# Changing a nanobody at the surface of a pyrin domain

The surface this nanobody covers has two parts: a short loop of leucines between acidic stretches of helix, and a second loop carrying an arginine and a histidine. It belongs to a pyrin domain-containing protein from Elopomorpha. All structures and outcomes here are computed predictions, and real binding may differ.

Target sequence: MYGGSEIKCSAMAGVPGLLASTLDELLAEELKRFRWNLTHDVPLGFCPIPKGKLQNRDVPDTVDQMLDSYGEEGAVKVTLHILKKTRHHNLAQTLEKDYRSVEAHGARDHGQAGSHEKKCSIQAPNH

Starting nanobody: QVQLQESGGGLVQPGGSLRLSCAASGTDISYRPNGWYRQAPGKERELVASISRRGTTYYAESVEGRFTISRDNVKNTLYLQMNSLKPEDTAMYYCRDDRTQSWGQGTQVTVSS

Backbone model:
């Protein structure tokens, strides 16, 4: 009998896989606009990803850049923001629902494992 | 080789309806996002509607509530039902295979009183 450890090695990738499957639903043109928004129109408190890191990137690379820049929770928030702004409301609803399911899967004490909030630094004073 | 054949265009009065079809061969549209595009004279081609692999739809604001995209996986055919047509909907309409970036030849829709 195999009891689960509290840290489960689930076969699902969790947030990375969820973000990838979400972006796979976009046309190539829609993904291009999504990447454009990552450079130009992220929510307040998040740093835009530099254009050079996103140009011509496929879905896995785009997901990796978001996770590196924002962490799991941040990447989901930024993705939801862009999907809603670009009128992909049904896809945003699906992502939000699936993310809640992913959070509920392991337990409510997962905050220690994913505590990496990357926020844009305050820029130098104006001149 | 991917081939896309649009049909169903024509001349219609404002308020009328048309149903466009895009028959695909050489590709399986059931496993990829698909989209309908249009190009009015002198304008760039624009995305009108898309349908994801899982069936999630998107519509441009100018057509939402009037147009419906759908897909018949058995016939490998993409559809666009266009209701409440306006003169502003006059354009050449195209489907596109997202994997190969291939275009169909287009079908003309003309909405005129």
């Amino acid at each position: 009998m195999y009891g689960g450890s509290e840290i489960k090695c689930s076969a699902m990738a969790g947030v990375p896989g969820l973000l990838a499957s979400t972006l796979d639903e976009l046309l190539a043109e829609e993904l291009k606009r999504f990447r454009w928004n990552l450079t130009h129109d992220v929510p307040l408190g998040f740093c835009p990803i530099p254009k050079g890191k996103l140009q011509n990137r496929d879905v896995p690379d785009t997901v990796d850049q978001m996770l590196d820049s924002y962490g799991e929770e941040g990447a989901v928030k930024v993705t939801l923001h862009i999907l809603k702004k670009t009128r992909h409301h049904n896809l945003a609803q699906t992502l939000e629902k699936d993310y809640r399911s992913v959070e509920a899967h392991g337990a409510r004490d997962h905050g220690q494992a994913g505590s990496h909030e990357k926020k844009c630094s305050i820029q130098a004073p104006n001149h | 080789q991917v081939q896309l054949q649009e049909s169903g265009g024509g001349l219609v009065q404002p308020g009328g309806s048309l149903r466009l079809s895009c028959a695909a061969s050489g590709t399986d549209i059931s496993y990829r996002p698909n989209g309908w595009y249009r190009q009015a004279p002198g304008k760039e081609r624009e995305l009108v509607a898309s349908i994801s692999r899982r069936g999630t739809t998107y519509y441009a604001e100018s057509v939402e509530g009037r147009f419906t995209i759908s897909r018949d996986n058995v016939k490998n055919t993409l559809y666009l039902q266009m209701n409440s047509l306006k003169p502003e909907d006059t354009a050449m309409y195209y489907c596109r295979d997202d994997r190969t970036q291939s275009w169909g030849q287009g079908t003309q829709v003309t909405v005129s009183s």

Numbering runs sequentially along each chain, without an antibody scheme. The target's first patch spans Asp24 to Glu30, and its second runs from Thr86 to Leu91. Every change is in the binder, and each mutant is built on and compared with the current lead, initially the starting nanobody.

## Leucine in place of Asn34

With leucine here, the binder is predicted to hold the target far less firmly. Asn34, in CDR1, only grazes the target's Leu27, and the mutant has no reliable docked position. So slight a contact does not explain the loss, and the change is dropped.

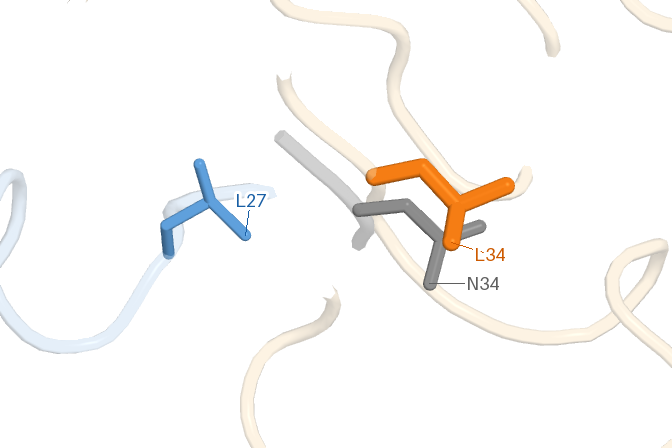
Leucine in place of Asn34 near the target's Leu27, with the old side chain gray, the new one orange and target residues blue. Dashes in these pictures mark polar contacts in a single prediction; the text follows the consensus of the predictions, so the two can differ.

## Phenylalanine in place of Gly35

The predicted effect of this ring on binding is strongly unfavorable. Gly35, also in CDR1, lies at the edge of contact with the target's Leu27, and the mutant cannot be placed with confidence. The absence of a side chain probably leaves room that phenylalanine fills.

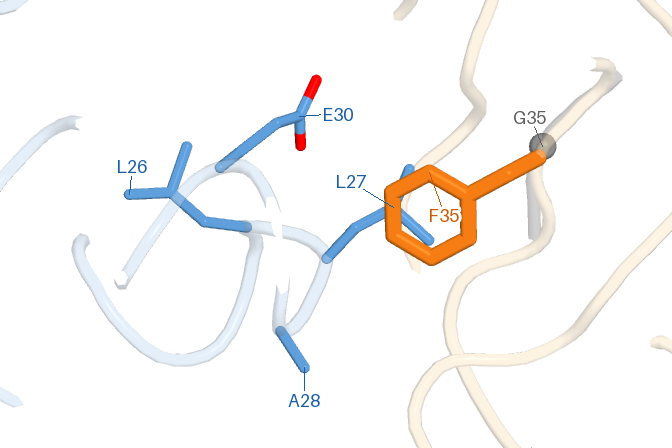
Phenylalanine in place of Gly35, overlaid on the earlier pose near the target's Leu27 and Glu30.

## Glycine in place of Asn34, glutamate in place of Ser50, proline in place of Thr56

Following these changes, the binder is expected to bind much less tightly. In the lead's CDR2, Ser50 rests against the target's Leu27 and hydrogen-bonds to Glu30, while Thr56 lies against Asn90 and Leu91. The mutant's placement is uncertain. Glutamate could repel Glu30 and proline could distort the loop, but neither is tested separately.

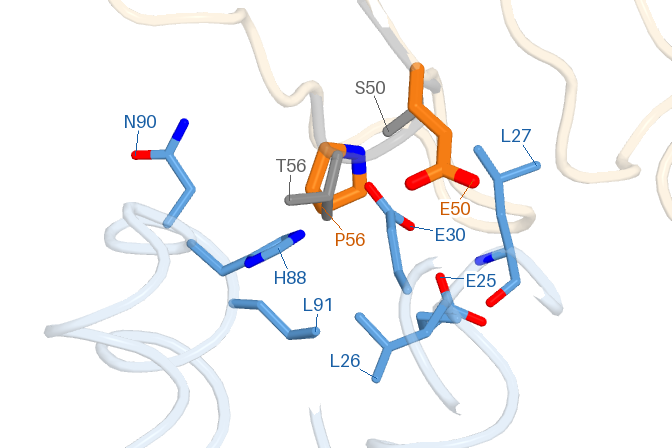
Proline in place of Thr56 and glutamate in place of Ser50, overlaid on the earlier pose near the target's Leu27, Glu30, Asn90 and Leu91.

## Glutamate in place of Ser52, threonine in place of Tyr58, histidine in place of Tyr59

With this CDR2 trio, the modelled hold is far weaker. Ser52 hydrogen-bonds to the target's Glu25, Tyr58 leans on Arg87 and His88, and Tyr59 skims Arg87. No dependable complex emerges for the mutant. An acid facing Glu25 and a shorter side chain at 58 are both plausible causes.

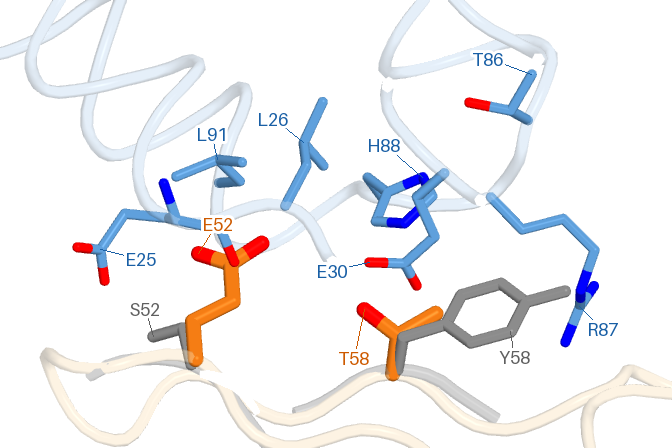
Threonine in place of Tyr58 and glutamate in place of Ser52, overlaid on the earlier pose near the target's Glu25, Arg87 and His88.

## Arginine in place of Gly35, asparagine in place of Arg53, arginine in place of Asp98

The predicted verdict on this set is strongly unfavorable, with no trustworthy docking. In the lead, Arg53 forms a salt bridge with the target's Glu25, and Asp98 in CDR3 touches Leu27 and hydrogen-bonds to the backbone of Ala28. Extra positive charge might seem to suit an acidic patch, but both new arginines may crowd Leu27.

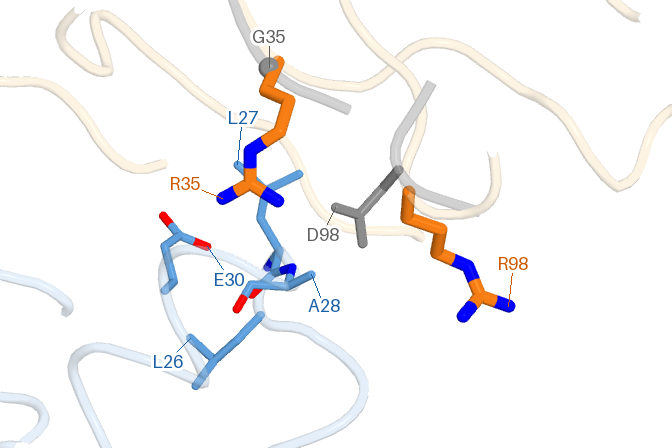
Arginine in place of both Asp98 and Gly35, overlaid on the earlier pose near the target's Leu27 and Ala28.

## Glutamate in place of Tyr58, phenylalanine in place of Tyr59

Following this pair, the binder is expected to bind less tightly. Glutamate could in principle pair with the target's Arg87, but the mutant's position is too uncertain to show it. Losing the nonpolar surface that Tyr58 lays against Arg87 and His88 may matter, though the change at 59 could also contribute.

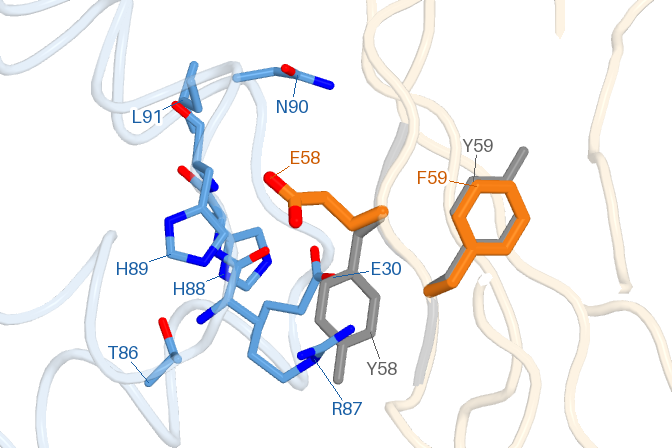
Glutamate in place of Tyr58 and phenylalanine in place of Tyr59, overlaid on the earlier pose near the target's Arg87 and His88.

## Arginine in place of Gly35, serine in place of Thr57

With these two, the binder is predicted to hold on far less firmly, and it finds no clear position. Thr57 only brushes the target's Asn90, and serine is a modest change. Bulk at 35 beside Leu27 is the likelier culprit, given the result with phenylalanine alone.

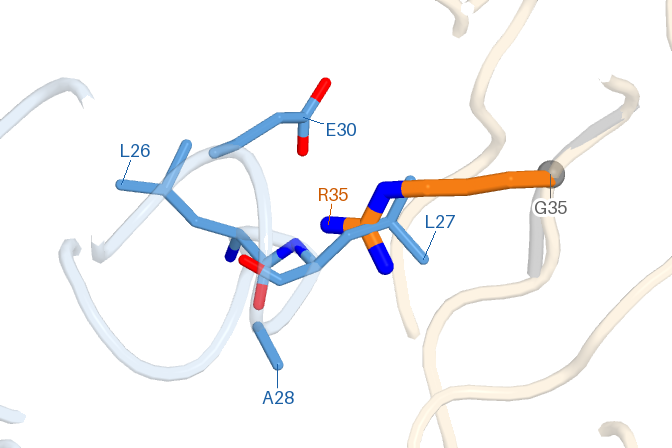
Arginine in place of Gly35, overlaid on the earlier pose near the target's Leu27 and Glu30.

## Valine in place of Pro33

Valine's computed effect on binding is strongly unfavorable. Pro33 in CDR1 nestles against the target's Glu25, Leu26 and Leu27, whereas the mutant has no convincing fit. Valine is similarly sized and nonpolar, so shape or backbone geometry seems to count for more here than hydrophobicity.

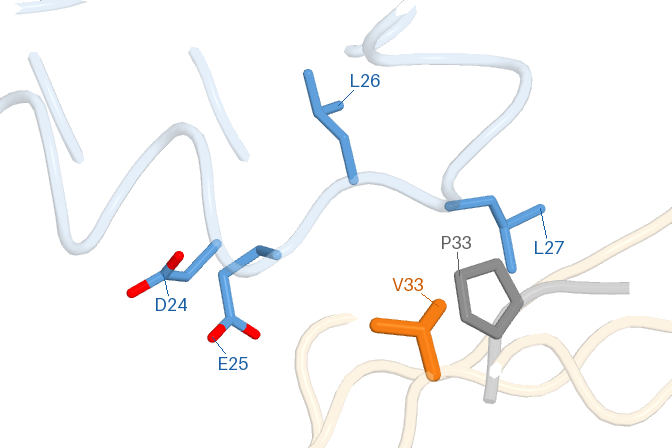
Valine in place of Pro33 near the target's Glu25, Leu26 and Leu27.

## Asparagine in place of Pro33, leucine in place of Asn34, glycine in place of Ser52

Following these changes, the binder is expected to bind far more tightly, and this mutant becomes the current lead. Asn33 still lies against the target's Glu25 and Leu27, and adds hydrogen bonds to the backbone of Asp24, Glu25 and Leu26. Its amide can donate to carbonyl oxygens, which proline cannot do. Leu34 only grazes Leu27, and Gly52 gives up serine's hydrogen bond to Glu25.

Elsewhere on the binder, Thr56 gains a hydrogen bond to Glu25 and framework Tyr37 meets the target's Glu29. Arg53 loses its salt bridge, and Asp98 loses its contacts with Leu27 and Ala28.

Asn33 offers the most visible explanation, but the credit belongs to the set. Leucine at 34, harmful alone, is carried forward with the others.

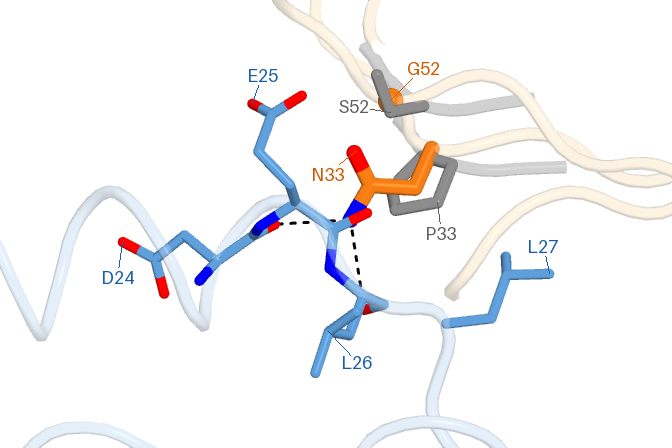
Asparagine in place of Pro33 and glycine in place of Ser52 near the target's Asp24, Glu25, Leu26 and Leu27.

## Aspartate in place of Asn33, proline in place of Ser50, leucine in place of Tyr59

With this set, the predicted hold is much weaker and the docking unreliable. Aspartate lacks asparagine's donor group and brings negative charge to the target's Asp24 and Glu25. Proline removes the hydroxyl that reaches Glu30. Tyr59 now bonds to Arg87 through its backbone, which leucine could in principle also do, so the other two look more suspect.

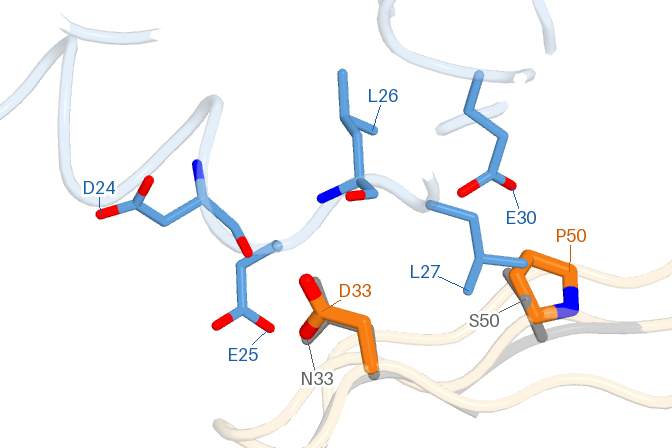
Aspartate in place of Asn33 and proline in place of Ser50, overlaid on the earlier pose near the target's Asp24, Glu25, Leu27 and Glu30.

## Tyrosine in place of Asn33

Tyrosine is predicted to be strongly unfavorable for binding. The lead's amide bonds to the target's backbone from Asp24 to Leu26, while the mutant settles into no credible arrangement. Tyrosine can donate a hydrogen bond too, but its hydroxyl sits on a large ring that probably does not fit this spot.

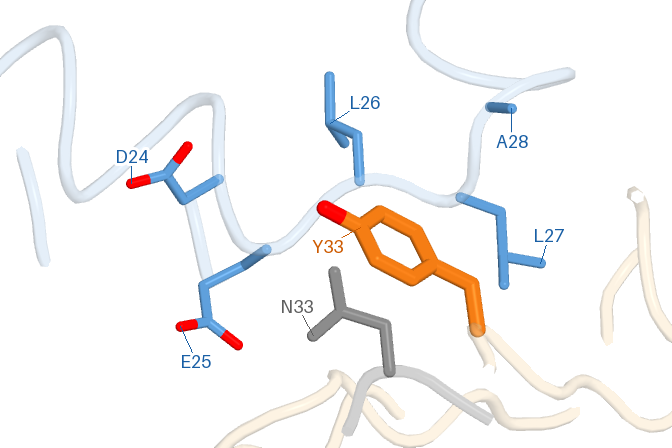
Tyrosine in place of Asn33 near the target's Asp24, Glu25, Leu26 and Leu27.

## Leucine in place of Gly55, methionine in place of Tyr58

Following this pair, the binder is expected to bind more tightly, and both changes enter the current lead. Leu55, like the glycine, hardly reaches the target's Glu25. Met58 lies against Arg87 and His88 as tyrosine does, so an aromatic ring is evidently optional. A long, flexible, nonpolar chain may fit well there, but the contacts do not explain the gain or show which change supplies it.

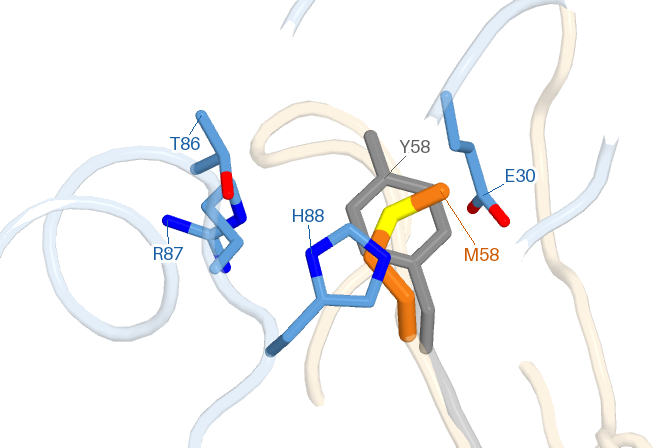
Methionine in place of Tyr58 near the target's Arg87 and His88.

## Valine in place of Thr57

With valine here, the binder is predicted to hold the target less firmly. In the current lead, Thr57 hydrogen-bonds to the target's Asn90 through both side chain and backbone. Val57 loses those bonds and keeps only a faint contact. Since valine is nearly threonine's shape, the missing hydroxyl is the likely reason, and threonine stays.

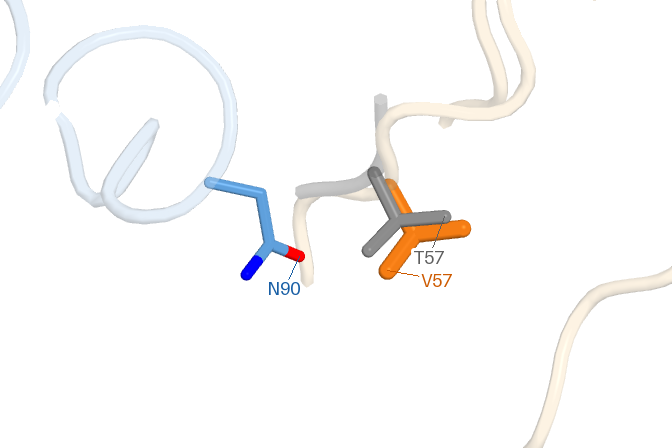
Valine in place of Thr57 beside the target's Asn90.

## Aspartate in place of Gly35, arginine in place of Thr56

The modelled effect of this pair is strongly unfavorable, and the complex is left unresolved. Thr56 hydrogen-bonds to the target's Glu25 while touching Leu91. Arginine complements Glu25 in charge but may be too long for that space, and aspartate puts a charge beside nonpolar Leu27. Either could be responsible.

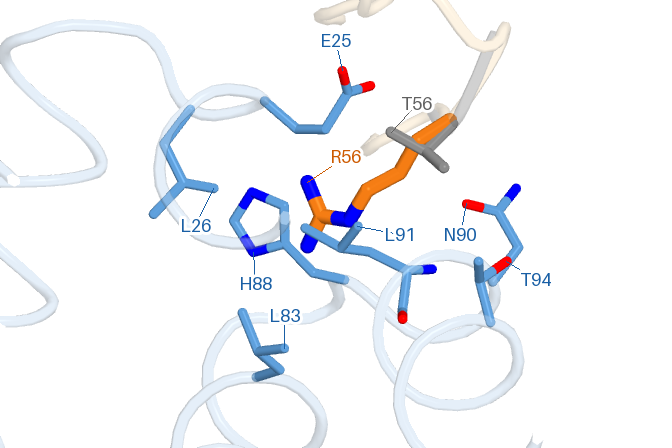
Arginine in place of Thr56, overlaid on the earlier pose near the target's Glu25, Asn90 and Leu91.

## Glutamine in place of Leu34, alanine in place of Gly35, glutamine in place of Arg53

Following these changes, the binder is expected to bind far less tightly. Gln34 remains marginal to the target's Leu27, while Ala35 now presses against it. Gln53 keeps the backbone hydrogen bond to Glu25 but loses the one arginine makes to the backbone of Asp24. That loss may matter, and even a methyl group at 35 may intrude, so an added contact need not be a gain.

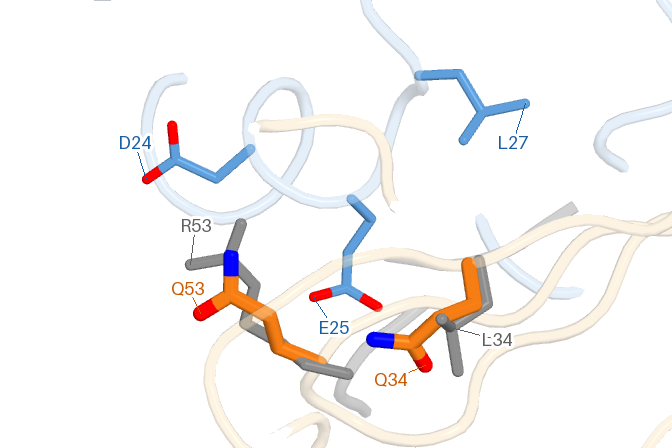
Glutamine in place of both Arg53 and Leu34 near the target's Asp24, Glu25 and Leu27.

## Lysine in place of Leu34, leucine in place of Gly35

With these CDR1 changes, the predicted hold is far weaker. Both original residues just skirt the target's Leu27, and the mutant cannot be reliably positioned. Leucine against leucine sounds attractive, but the result again suggests too little room at 35, with lysine's share unknown.

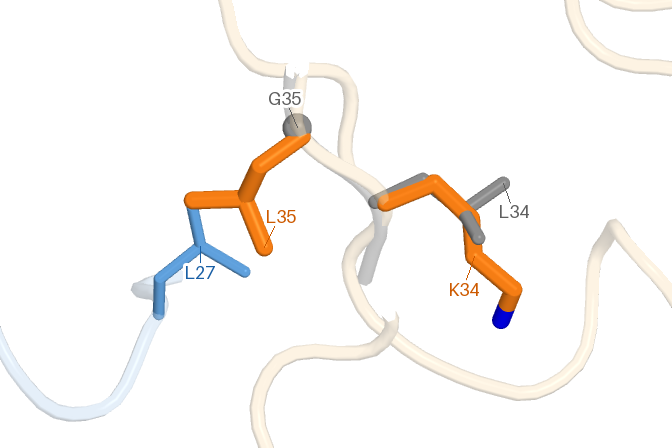
Leucine in place of Gly35 and lysine in place of Leu34, overlaid on the earlier pose near the target's Leu27.

## Phenylalanine in place of Gly52, lysine in place of Arg53

The predicted effect of this pair is strongly unfavorable, and the binding position is unclear. Gly52 sits just off the target's Glu25, where a ring may clash. Lysine keeps the charge of Arg53 but lacks the guanidinium group that presumably reaches the backbone of Asp24. The two effects cannot be separated.

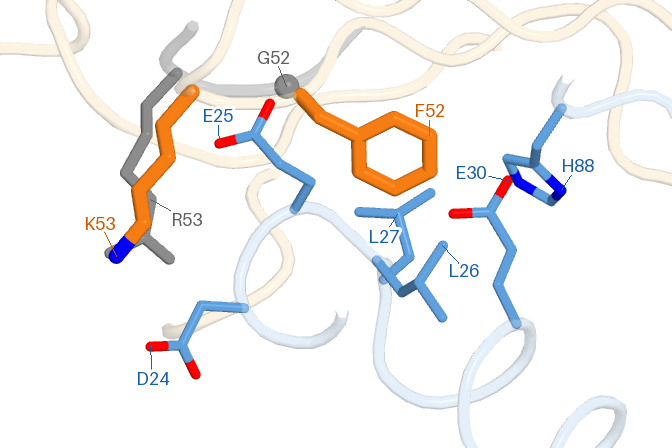
Lysine in place of Arg53 and phenylalanine in place of Gly52, overlaid on the earlier pose near the target's Asp24 and Glu25.

## Serine in place of Thr56

Following this change, the binder is expected to bind more tightly, and the mutant takes over as the current lead. Ser56 keeps the side-chain hydrogen bond to the target's Glu25 and the contact with Leu91, and adds a bond from its own backbone to Glu25. Shedding threonine's methyl group may let the loop settle closer.

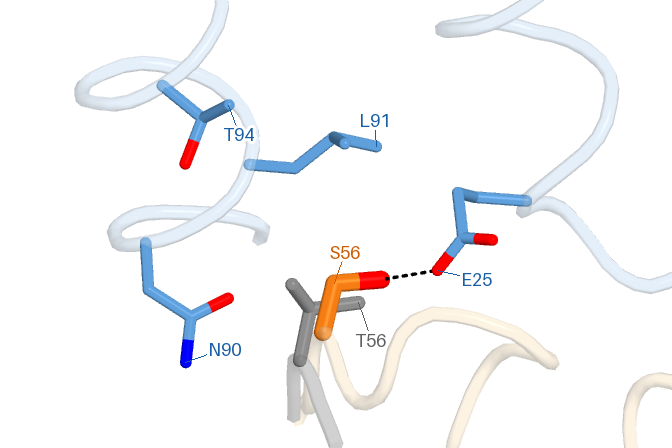
Serine in place of Thr56 near the target's Glu25 and Leu91.

## The resulting design and what the target wants

That last mutant is the best overall, with a confidently modelled interface and far better predicted binding than the start. It carries Asn33, Leu34, Gly52, Leu55, Ser56 and Met58.

Final sequence: QVQLQESGGGLVQPGGSLRLSCAASGTDISYRNLGWYRQAPGKERELVASIGRRLSTMYAESVEGRFTISRDNVKNTLYLQMNSLKPEDTAMYYCRDDRTQSWGQGTQVTVSS

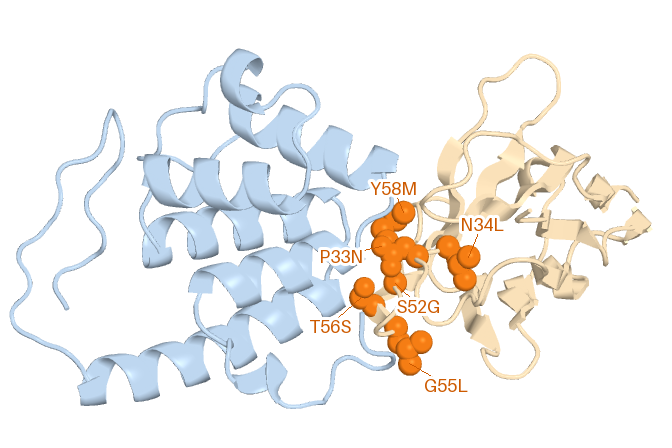
The whole final complex, with the target pale blue, the binder pale orange and side chains that differ from the start as orange spheres.

Along the target's Asp24 to Leu26, the predictions favor well-placed hydrogen-bonding groups. The binder supplies an amide at 33, arginine at 53 and a small hydroxyl at 56, with the backbones of 53, 54 and 56 also engaging Glu25. The target's Leu27 is met by Leu47, Ser50 and, again in the final model, Asp98, with glycine preferred at 35. Ser50 and Tyr37 offer hydroxyls to the target's Glu30 and Glu29, respectively.

On the second patch, the predictions favor threonine at 57 for the target's Asn90 and a sizeable uncharged side chain, such as methionine, at 58 for Arg87 and His88. The binder's Tyr59 backbone, Glu61 and a salt bridge from Glu64 also hold Arg87, though 61 and 64 are never varied.

The clearest things to avoid are bulk at 35, valine or tyrosine at 33, and loss of the hydroxyl at 57. Evidence from combined changes also argues against acids facing the acidic patch and large residues at 52 or 56. Leucine at 34 is favored only in company with its partner changes, so it is best judged as part of that set.